# Reading the interface of a minibinder, mutation by mutation

The target is a bacterial transferase hexapeptide repeat protein.

Target sequence: MGVLPYRNVMPRLAEDVFVAPGAWVIGNVEIAARSSVWFNTVIRGDVHTIRIGSETNIQDNCSLHVTEPDFPLEIGNRVTVGHRAIVHGCVVEDDCLIGMGVIILDGAKIGRGSVIAAGALITPGFVVPPKSLVMGSPAQVKRPITDEEFQRAQKSYFHYIDLASDYRDPGREGIRIKGFLG

Starting binder: GTVRLRETLPDGARLRMRITRSTLAALLEGPRGQVFYVHVDVTQPIPAMYREGRRQIRRLFRAFGRREENRRLIRTLARAVRAALDYVAERR

Modelled complex:
Amino acid sequence: MGVLPYRNVMPRLAEDVFVAPGAWVIGNVEIAARSSVWFNTVIRGDVHTIRIGSETNIQDNCSLHVTEPDFPLEIGNRVTVGHRAIVHGCVVEDDCLIGMGVIILDGAKIGRGSVIAAGALITPGFVVPPKSLVMGSPAQVKRPITDEEFQRAQKSYFHYIDLASDYRDPGREGIRIKGFLG
Amino acid sequence: GTVRLRETLPDGARLRMRITRSTLAALLEGPRGQVFYVHVDVTQPIPAMYREGRRQIRRLFRAFGRREENRRLIRTLARAVRAALDYVAERR
Repeated sequence: MGVLPYRNVMPRLAEDVFVAPGAWVIGNVEIAARSSVWFNTVIRGDVHTIRIGSETNIQDNCSLHVTEPDFPLEIGNRVTVGHRAIVHGCVVEDDCLIGMGVIILDGAKIGRGSVIAAGALITPGFVVPPKSLVMGSPAQVKRPITDEEFQRAQKSYFHYIDLASDYRDPGREGIRIKGFLG
Repeated sequence: GTVRLRETLPDGARLRMRITRSTLAALLEGPRGQVFYVHVDVTQPIPAMYREGRRQIRRLFRAFGRREENRRLIRTLARAVRAALDYVAERR
């Protein structure tokens, strides 16, 4: 698998993190439990740090990078980063859904529980309040997300934990609890 | 290890649940596309786990509970979450 040091700093991945074939994780990167990095994604923590929380999925063909000295990358828990996103030198808080093809630039902050529509361009330093729907290139906060939208958004991280488990351990299932509902 | 539950109910609702060393997460999809979701930190003291689970369920009732169909689905999720918390508490 493509896990490489940079100047003697190795990525630190929780034991159950899935890193797909063709993905690269380089340098000062931490990835917490039950997270996943999908095919051909590059996470490069060379000139600054990258920290990724638990139960977060970084889908196929993403580029995650940083800018010294001021712009590390921090991605929280239960975040979905959609296919072909560019996430650079920013903060993405917990429970966000980052749509496919989104570009997030240095100094931006995506408040918890927000949904960034596919293809949006989040310009440098742009601050998204919690639970916001954000669209466009350049992006604008369109409105708060509804409770219904927030609930639906959680399906993605649920799905990717299961999917990653299937890739890591083909043919295996987790321990089941019989009789939860009768 | 991770404990997982997947169950399709007679009315077509689908329940998914995961219990890890640190989290209990449950998601119920209703037959008309409703989604109800709970996530509880199970590393906290046992009484606090139950309080958090109950608070999240009450929030769902407040936000979605005007429709009888939703109340029924949320009650189903609440029973599942309670059973999962009982499972965690018995193991600690």

Every structure and outcome described here is a computed prediction, not an experimental measurement.

## 1. G to Y at position 33

The starting binder is our baseline, and its G33, on strand 4, just grazes target R152. With tyrosine there, predicted target engagement is greatly reduced. No reliable pose emerges, so we can only suspect that the site lacks room for a ring or needs glycine's flexible backbone.

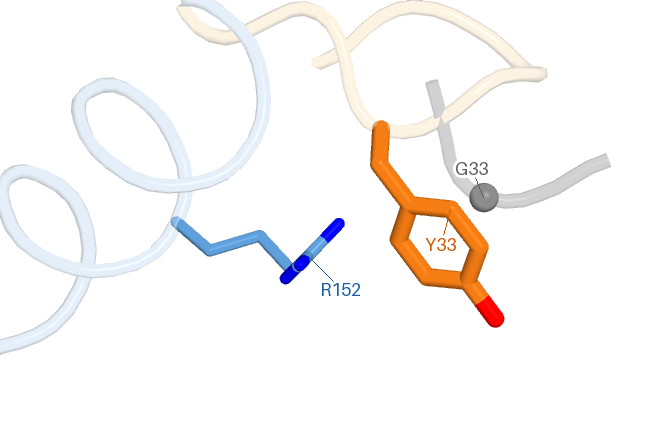
G to Y at position 33 beside target R152, with the old side chain gray, the new one orange and target residues blue. The close-ups each come from a single predicted structure, whose polar contacts are dashed; some don't hold up in repeat predictions, and the text doesn't count them.

## 2. R to T at position 4, T to S at position 23

Binder R4, on strand 1, forms a salt bridge with target D162, while T23, on strand 3, brushes target E55. Swapping in threonine and serine is predicted to leave a stronger binder, which becomes the baseline. T4 lies lightly against target residues 174 to 177, S23 still brushes E55, and binder R18 comes off target F158. These contacts do not explain the gain, and neither mutation can claim it alone.

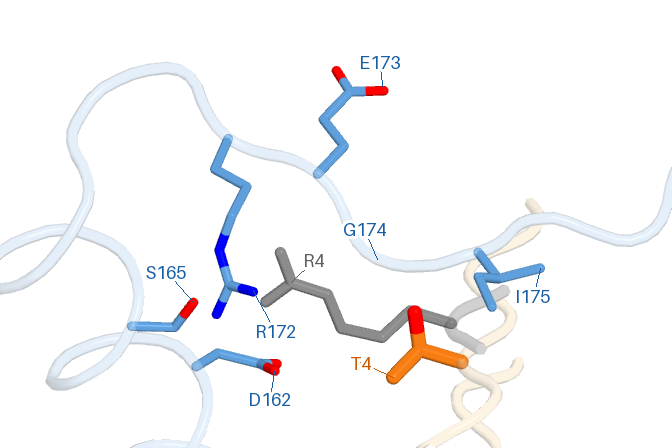
R to T at position 4, with target D162, G174 and I175.

## 3. A to I at position 25

Binder A25, on strand 3, rests against target F158. Evaluated for its effect on predicted binding, isoleucine is strongly unfavorable. The complex cannot be modelled with confidence; probably the bulky, branched side chain does not fit where a methyl group did.

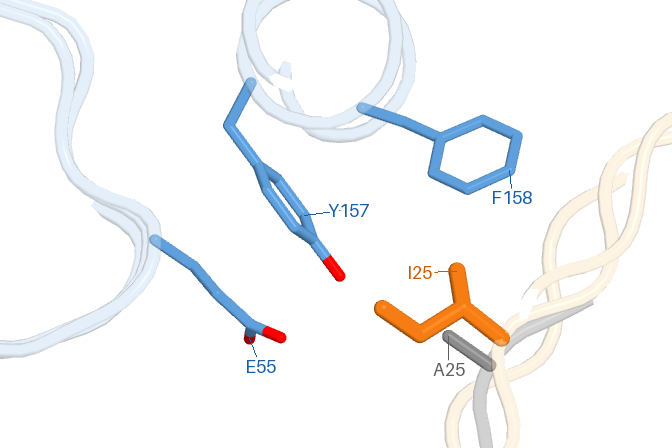
A to I at position 25, with target E55, Y157 and F158.

## 4. A to L at position 25, Y to Q at position 37

Binder A25 touches target F158. Binder Y37, on strand 4, lies against target Q154, Y157 and F158, hydrogen-bonds to Y157 and makes a backbone hydrogen bond to Q151. The computed verdict on the pair is reduced binding.

L25 reaches target E55, Y157 and F158, while Q37 keeps the hydrogen bonds but loses the aromatic packing. That loss may outweigh new hydrogen bonds from binder T20, S22 and S23 to target R34, though either mutation could be responsible.

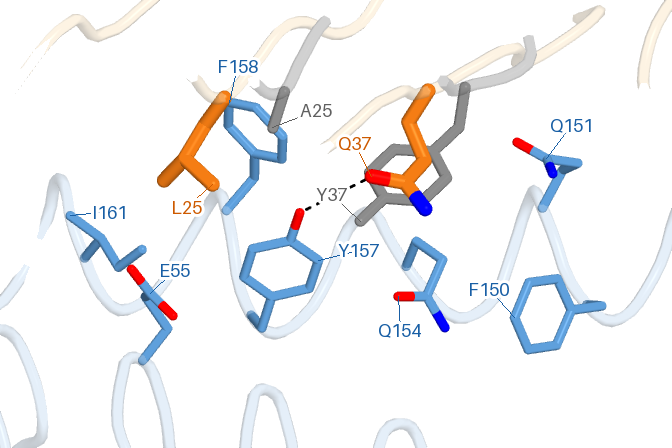
Y to Q at position 37 and A to L at position 25, with target E55, Q154, Y157 and F158.

## 5. R to K at position 16, V to D at position 35

Binder R16, on strand 2, contacts target F158 and pairs with D162; binder V35, on strand 4, leans on target Q151 and R152. Under these mutations, predicted affinity holds steady, and the baseline stays. K16 preserves arginine's contacts. D35 moves to a salt bridge with target K155, while binder G33 loses its backbone hydrogen bond to R152, in what looks like an even trade.

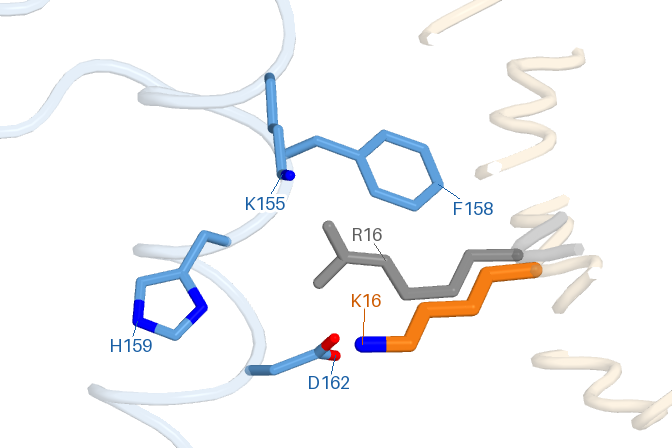
R to K at position 16, with target F158 and D162.

## 6. T to R at position 4, E to V at position 29

Binder T4 skims the target's C-terminal loop, and binder E29, on strand 3, makes a salt bridge with target K155. The binder bearing both mutations is expected to stick worse than the baseline. R4 regains target D162 and hydrogen-bonds to the backbone of R172 and I175, but V29 finds no lasting partner. Losing the K155 pairing plausibly hurts, although restoring arginine may also contribute.

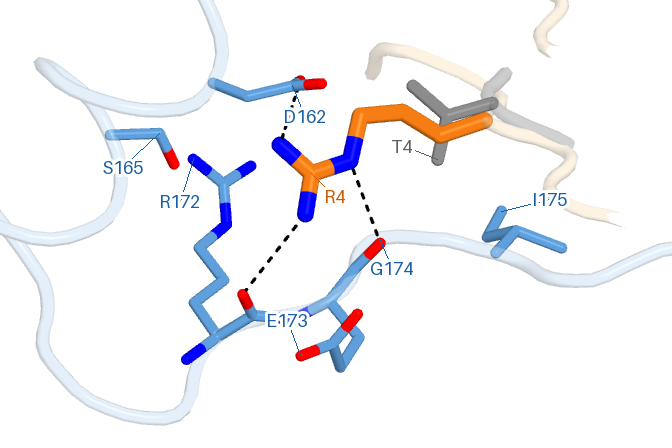
T to R at position 4, with target D162, R172 and I175.

## 7. L to V at position 5

Binder L5, on strand 1, sits against target F180. With valine, modelled engagement is comparable to the baseline, which keeps leucine. V5 still reaches F180, so the shorter hydrophobic side chain apparently suffices.

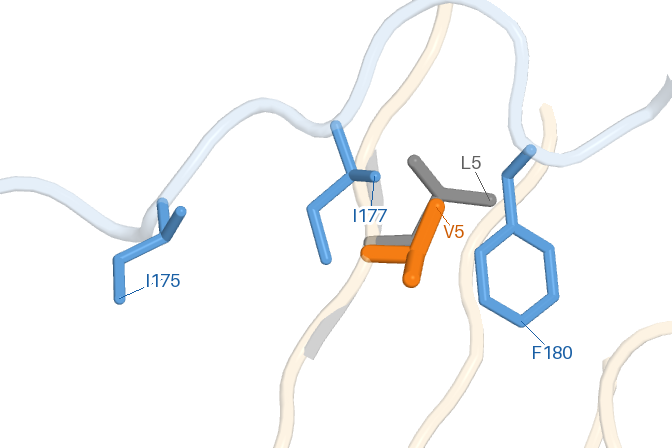
L to V at position 5, with target I175, I177 and F180.

## 8. V to I at position 3

Binder V3, also on strand 1, contacts target I177. Swapping in isoleucine is predicted to leave a roughly equal binder, and it is not carried forward. I3 only grazes I177, so the extra carbon seems to add no useful packing.

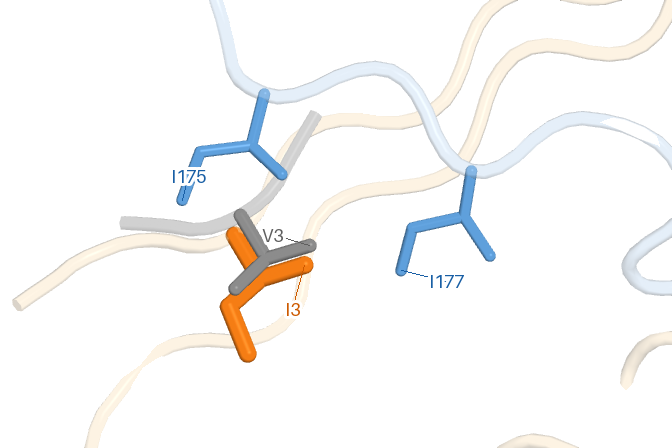
V to I at position 3, with target I175 and I177.

## 9. A to V at position 25

This mutation enlarges binder A25 where it meets target F158. The call on predicted binding is strongly unfavorable. V25 still touches F158, but binder Y37 loses its packing on that ring, as does binder H39 on target R78. Valine and isoleucine both fare worse than the leucine-containing design, suggesting that branching next to the backbone is especially disruptive.

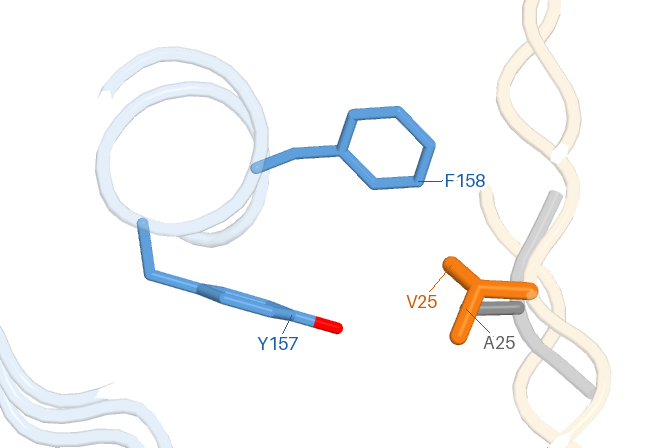
A to V at position 25, with target Y157 and F158.

## 10. Y to E at position 37, R to M at position 79

Binder Y37 nestles among target Q154, Y157 and F158, whereas binder R79, on helix 2, hardly reaches target L181. The computed verdict is sharply reduced binding. There is no dependable pose to inspect. Placing a charge against aromatic rings is the likelier problem, but the mutations are not separated.

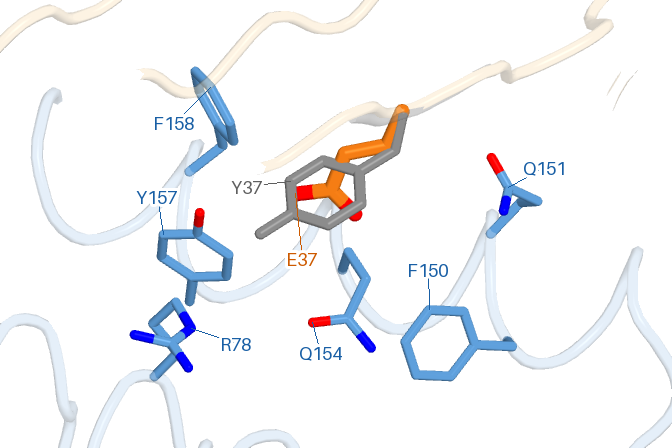
Y to E at position 37, laid onto the earlier design's pose, with target Q154, Y157 and F158.

## 11. S to G at position 22, A to E at position 83

Binder S22, in a loop, has no persistent target contact, and A83, on helix 2, touches target F180. Under this pair, predicted affinity is about level, so the baseline stands. Neither new residue holds the target, and binder L9 slips off target L181. The lost contacts may simply be dispensable here.

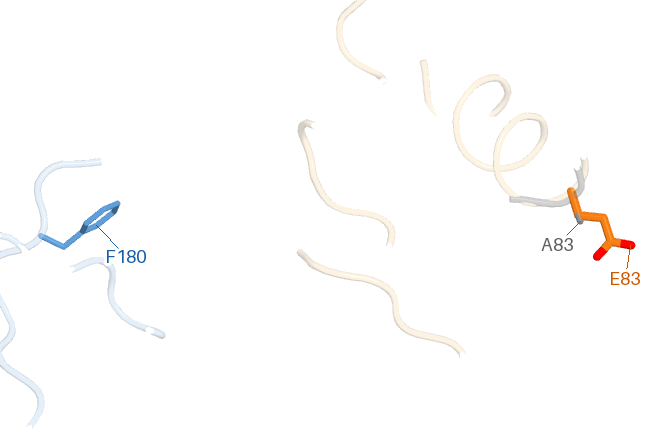
A to E at position 83, with target F180.

## 12. A to S at position 25

Here binder A25, against target F158, acquires a hydroxyl. The serine-bearing binder is expected to stick about as well as the baseline, and alanine stays. S25 retains F158 and hydrogen-bonds to target Y157. Its small size probably lets it fit, while the bond may only repay the cost of taking the hydroxyl out of water.

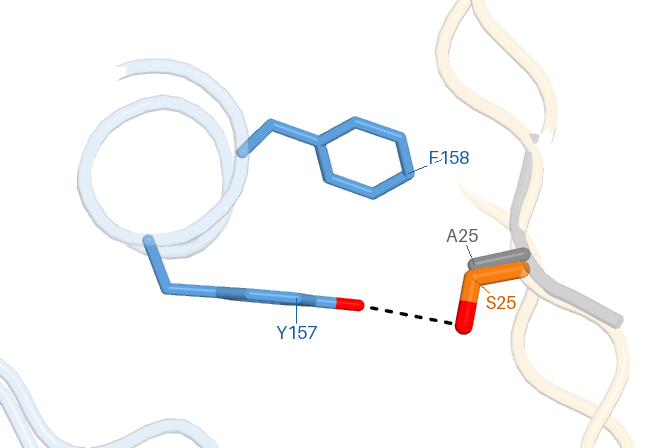
A to S at position 25, with target Y157 and F158.

## 13. T to L at position 4, F to N at position 64

Binder T4 lightly touches the target's C-terminal loop, while binder F64, on helix 1, covers target D147, E148 and Q151. Predicted engagement is reduced relative to the baseline. L4 only skims the loop, and N64 makes no lasting contact. Binder A63 loses target D147 and binder R6 loses target D162, though binder Y37 gains target F150. Removing the phenyl ring is a plausible cause, but it is not isolated.

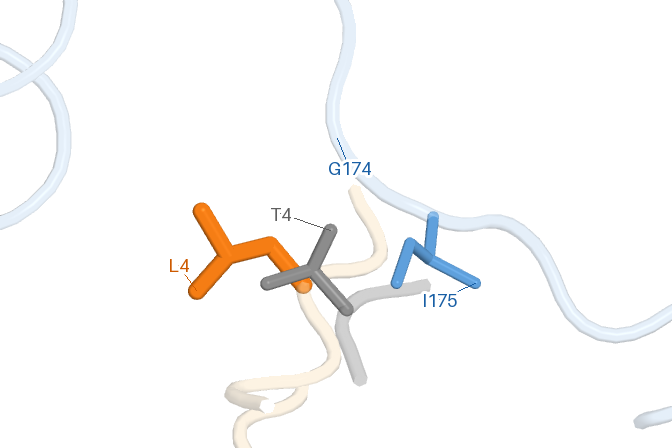
T to L at position 4, with target G174 and I175.

## 14. S to E at position 22

Binder S22 has no regular partner on the target. Swapping in glutamate is predicted to make a stronger binder, and this becomes the baseline. E22 forms a salt bridge with target R34, probably because it supplies the reach and charge that serine and glycine lack.

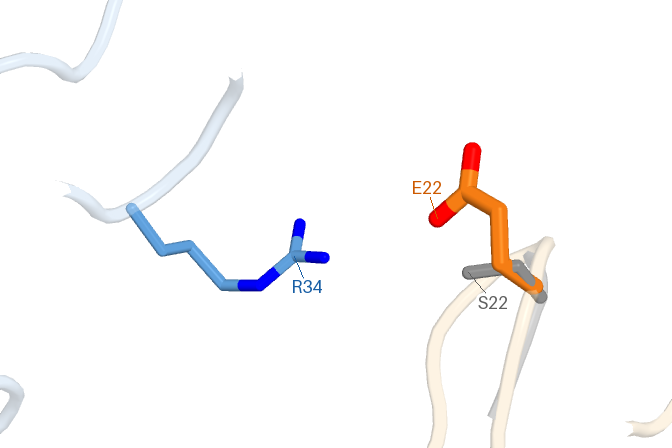
S to E at position 22, with target R34.

## 15. Y to Q at position 37

Binder Y37, lying against target Q154, Y157 and F158, now changes alone. For predicted binding, the call is unfavorable. Q37 keeps its hydrogen bonds and most of the packing, but misses F158. Binder G33, H39 and R59 lose polar links to target R152, R78 and D147, respectively, while binder V35 gains target K155 and H39 gains target E55. A flexible amide may support this region less well than a ring.

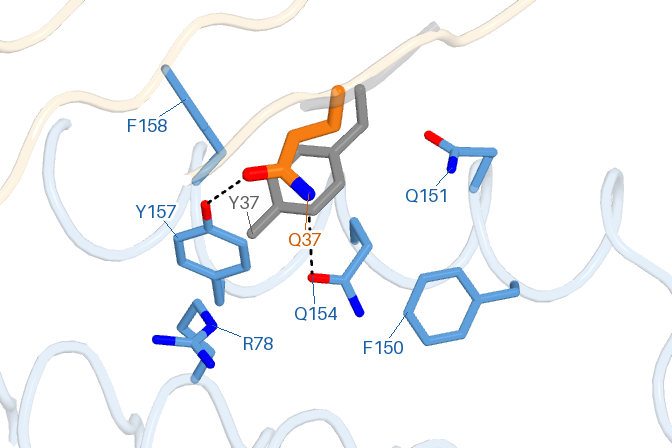
Y to Q at position 37, with target Q151, Q154, Y157 and F158.

## 16. L to V at position 5, Y to H at position 37

Binder L5 contacts target F180, and binder Y37 spans the target helix from Q151 to F158. The computed verdict is improved binding, and both mutations are kept.

V5 retains F180. Nearby, binder T4 gains backbone pairing with target I177, and binder E7 hydrogen-bonds to the backbone of target G179. H37 keeps the hydrogen bonds to Q151 and Y157 and rests on Q154 and Y157. As with glutamine, its F158 contact goes, along with the polar links to target R78 and D147, so those losses alone cannot explain glutamine's result. A compact ring may suit this site. Valine alone is neutral on an earlier baseline, which points toward histidine or the combination.

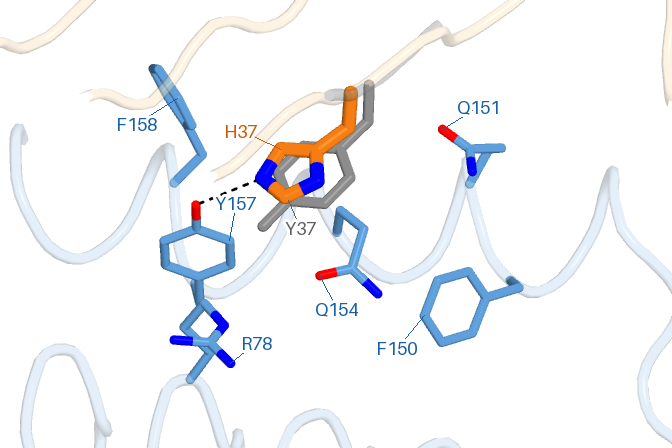
Y to H at position 37, with target Q151, Q154, Y157 and F158.

## What the predictions favor

Design 16 is the best overall, with a confidently modelled interface and far better predicted binding than the start. It carries R to T at position 4, L to V at position 5, S to E at position 22, T to S at position 23 and Y to H at position 37.

Final binder: GTVTVRETLPDGARLRMRITRESLAALLEGPRGQVFHVHVDVTQPIPAMYREGRRQIRRLFRAFGRREENRRLIRTLARAVRAALDYVAERR

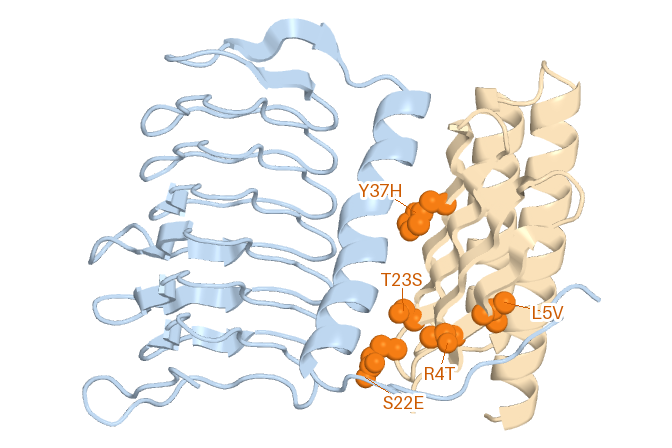
The final complex, with the target pale blue, the binder pale orange and side chains that differ from the start as orange spheres.

Against the target helix, the predictions favor alanine or serine at binder position 25, glycine at 33 and a hydrogen-bonding ring, histidine or tyrosine, at 37. Binder L27 and F64 supply further packing. Along the target's C-terminal loop, they favor backbone pairing with strand 1 and aliphatic side chains at binder positions 3 and 5, facing target I177 and F180.

The favored charges are complementary: binder E22 meets target R34, binder E29 meets target K155, and basic residues at binder positions 6, 16 and 18 meet target D162.

The clearest things to avoid are valine or isoleucine at binder position 25, tyrosine at 33 and glutamine at 37. Glutamate at 37 and the loss of E29 or F64 also look costly, though that evidence comes only from paired mutations.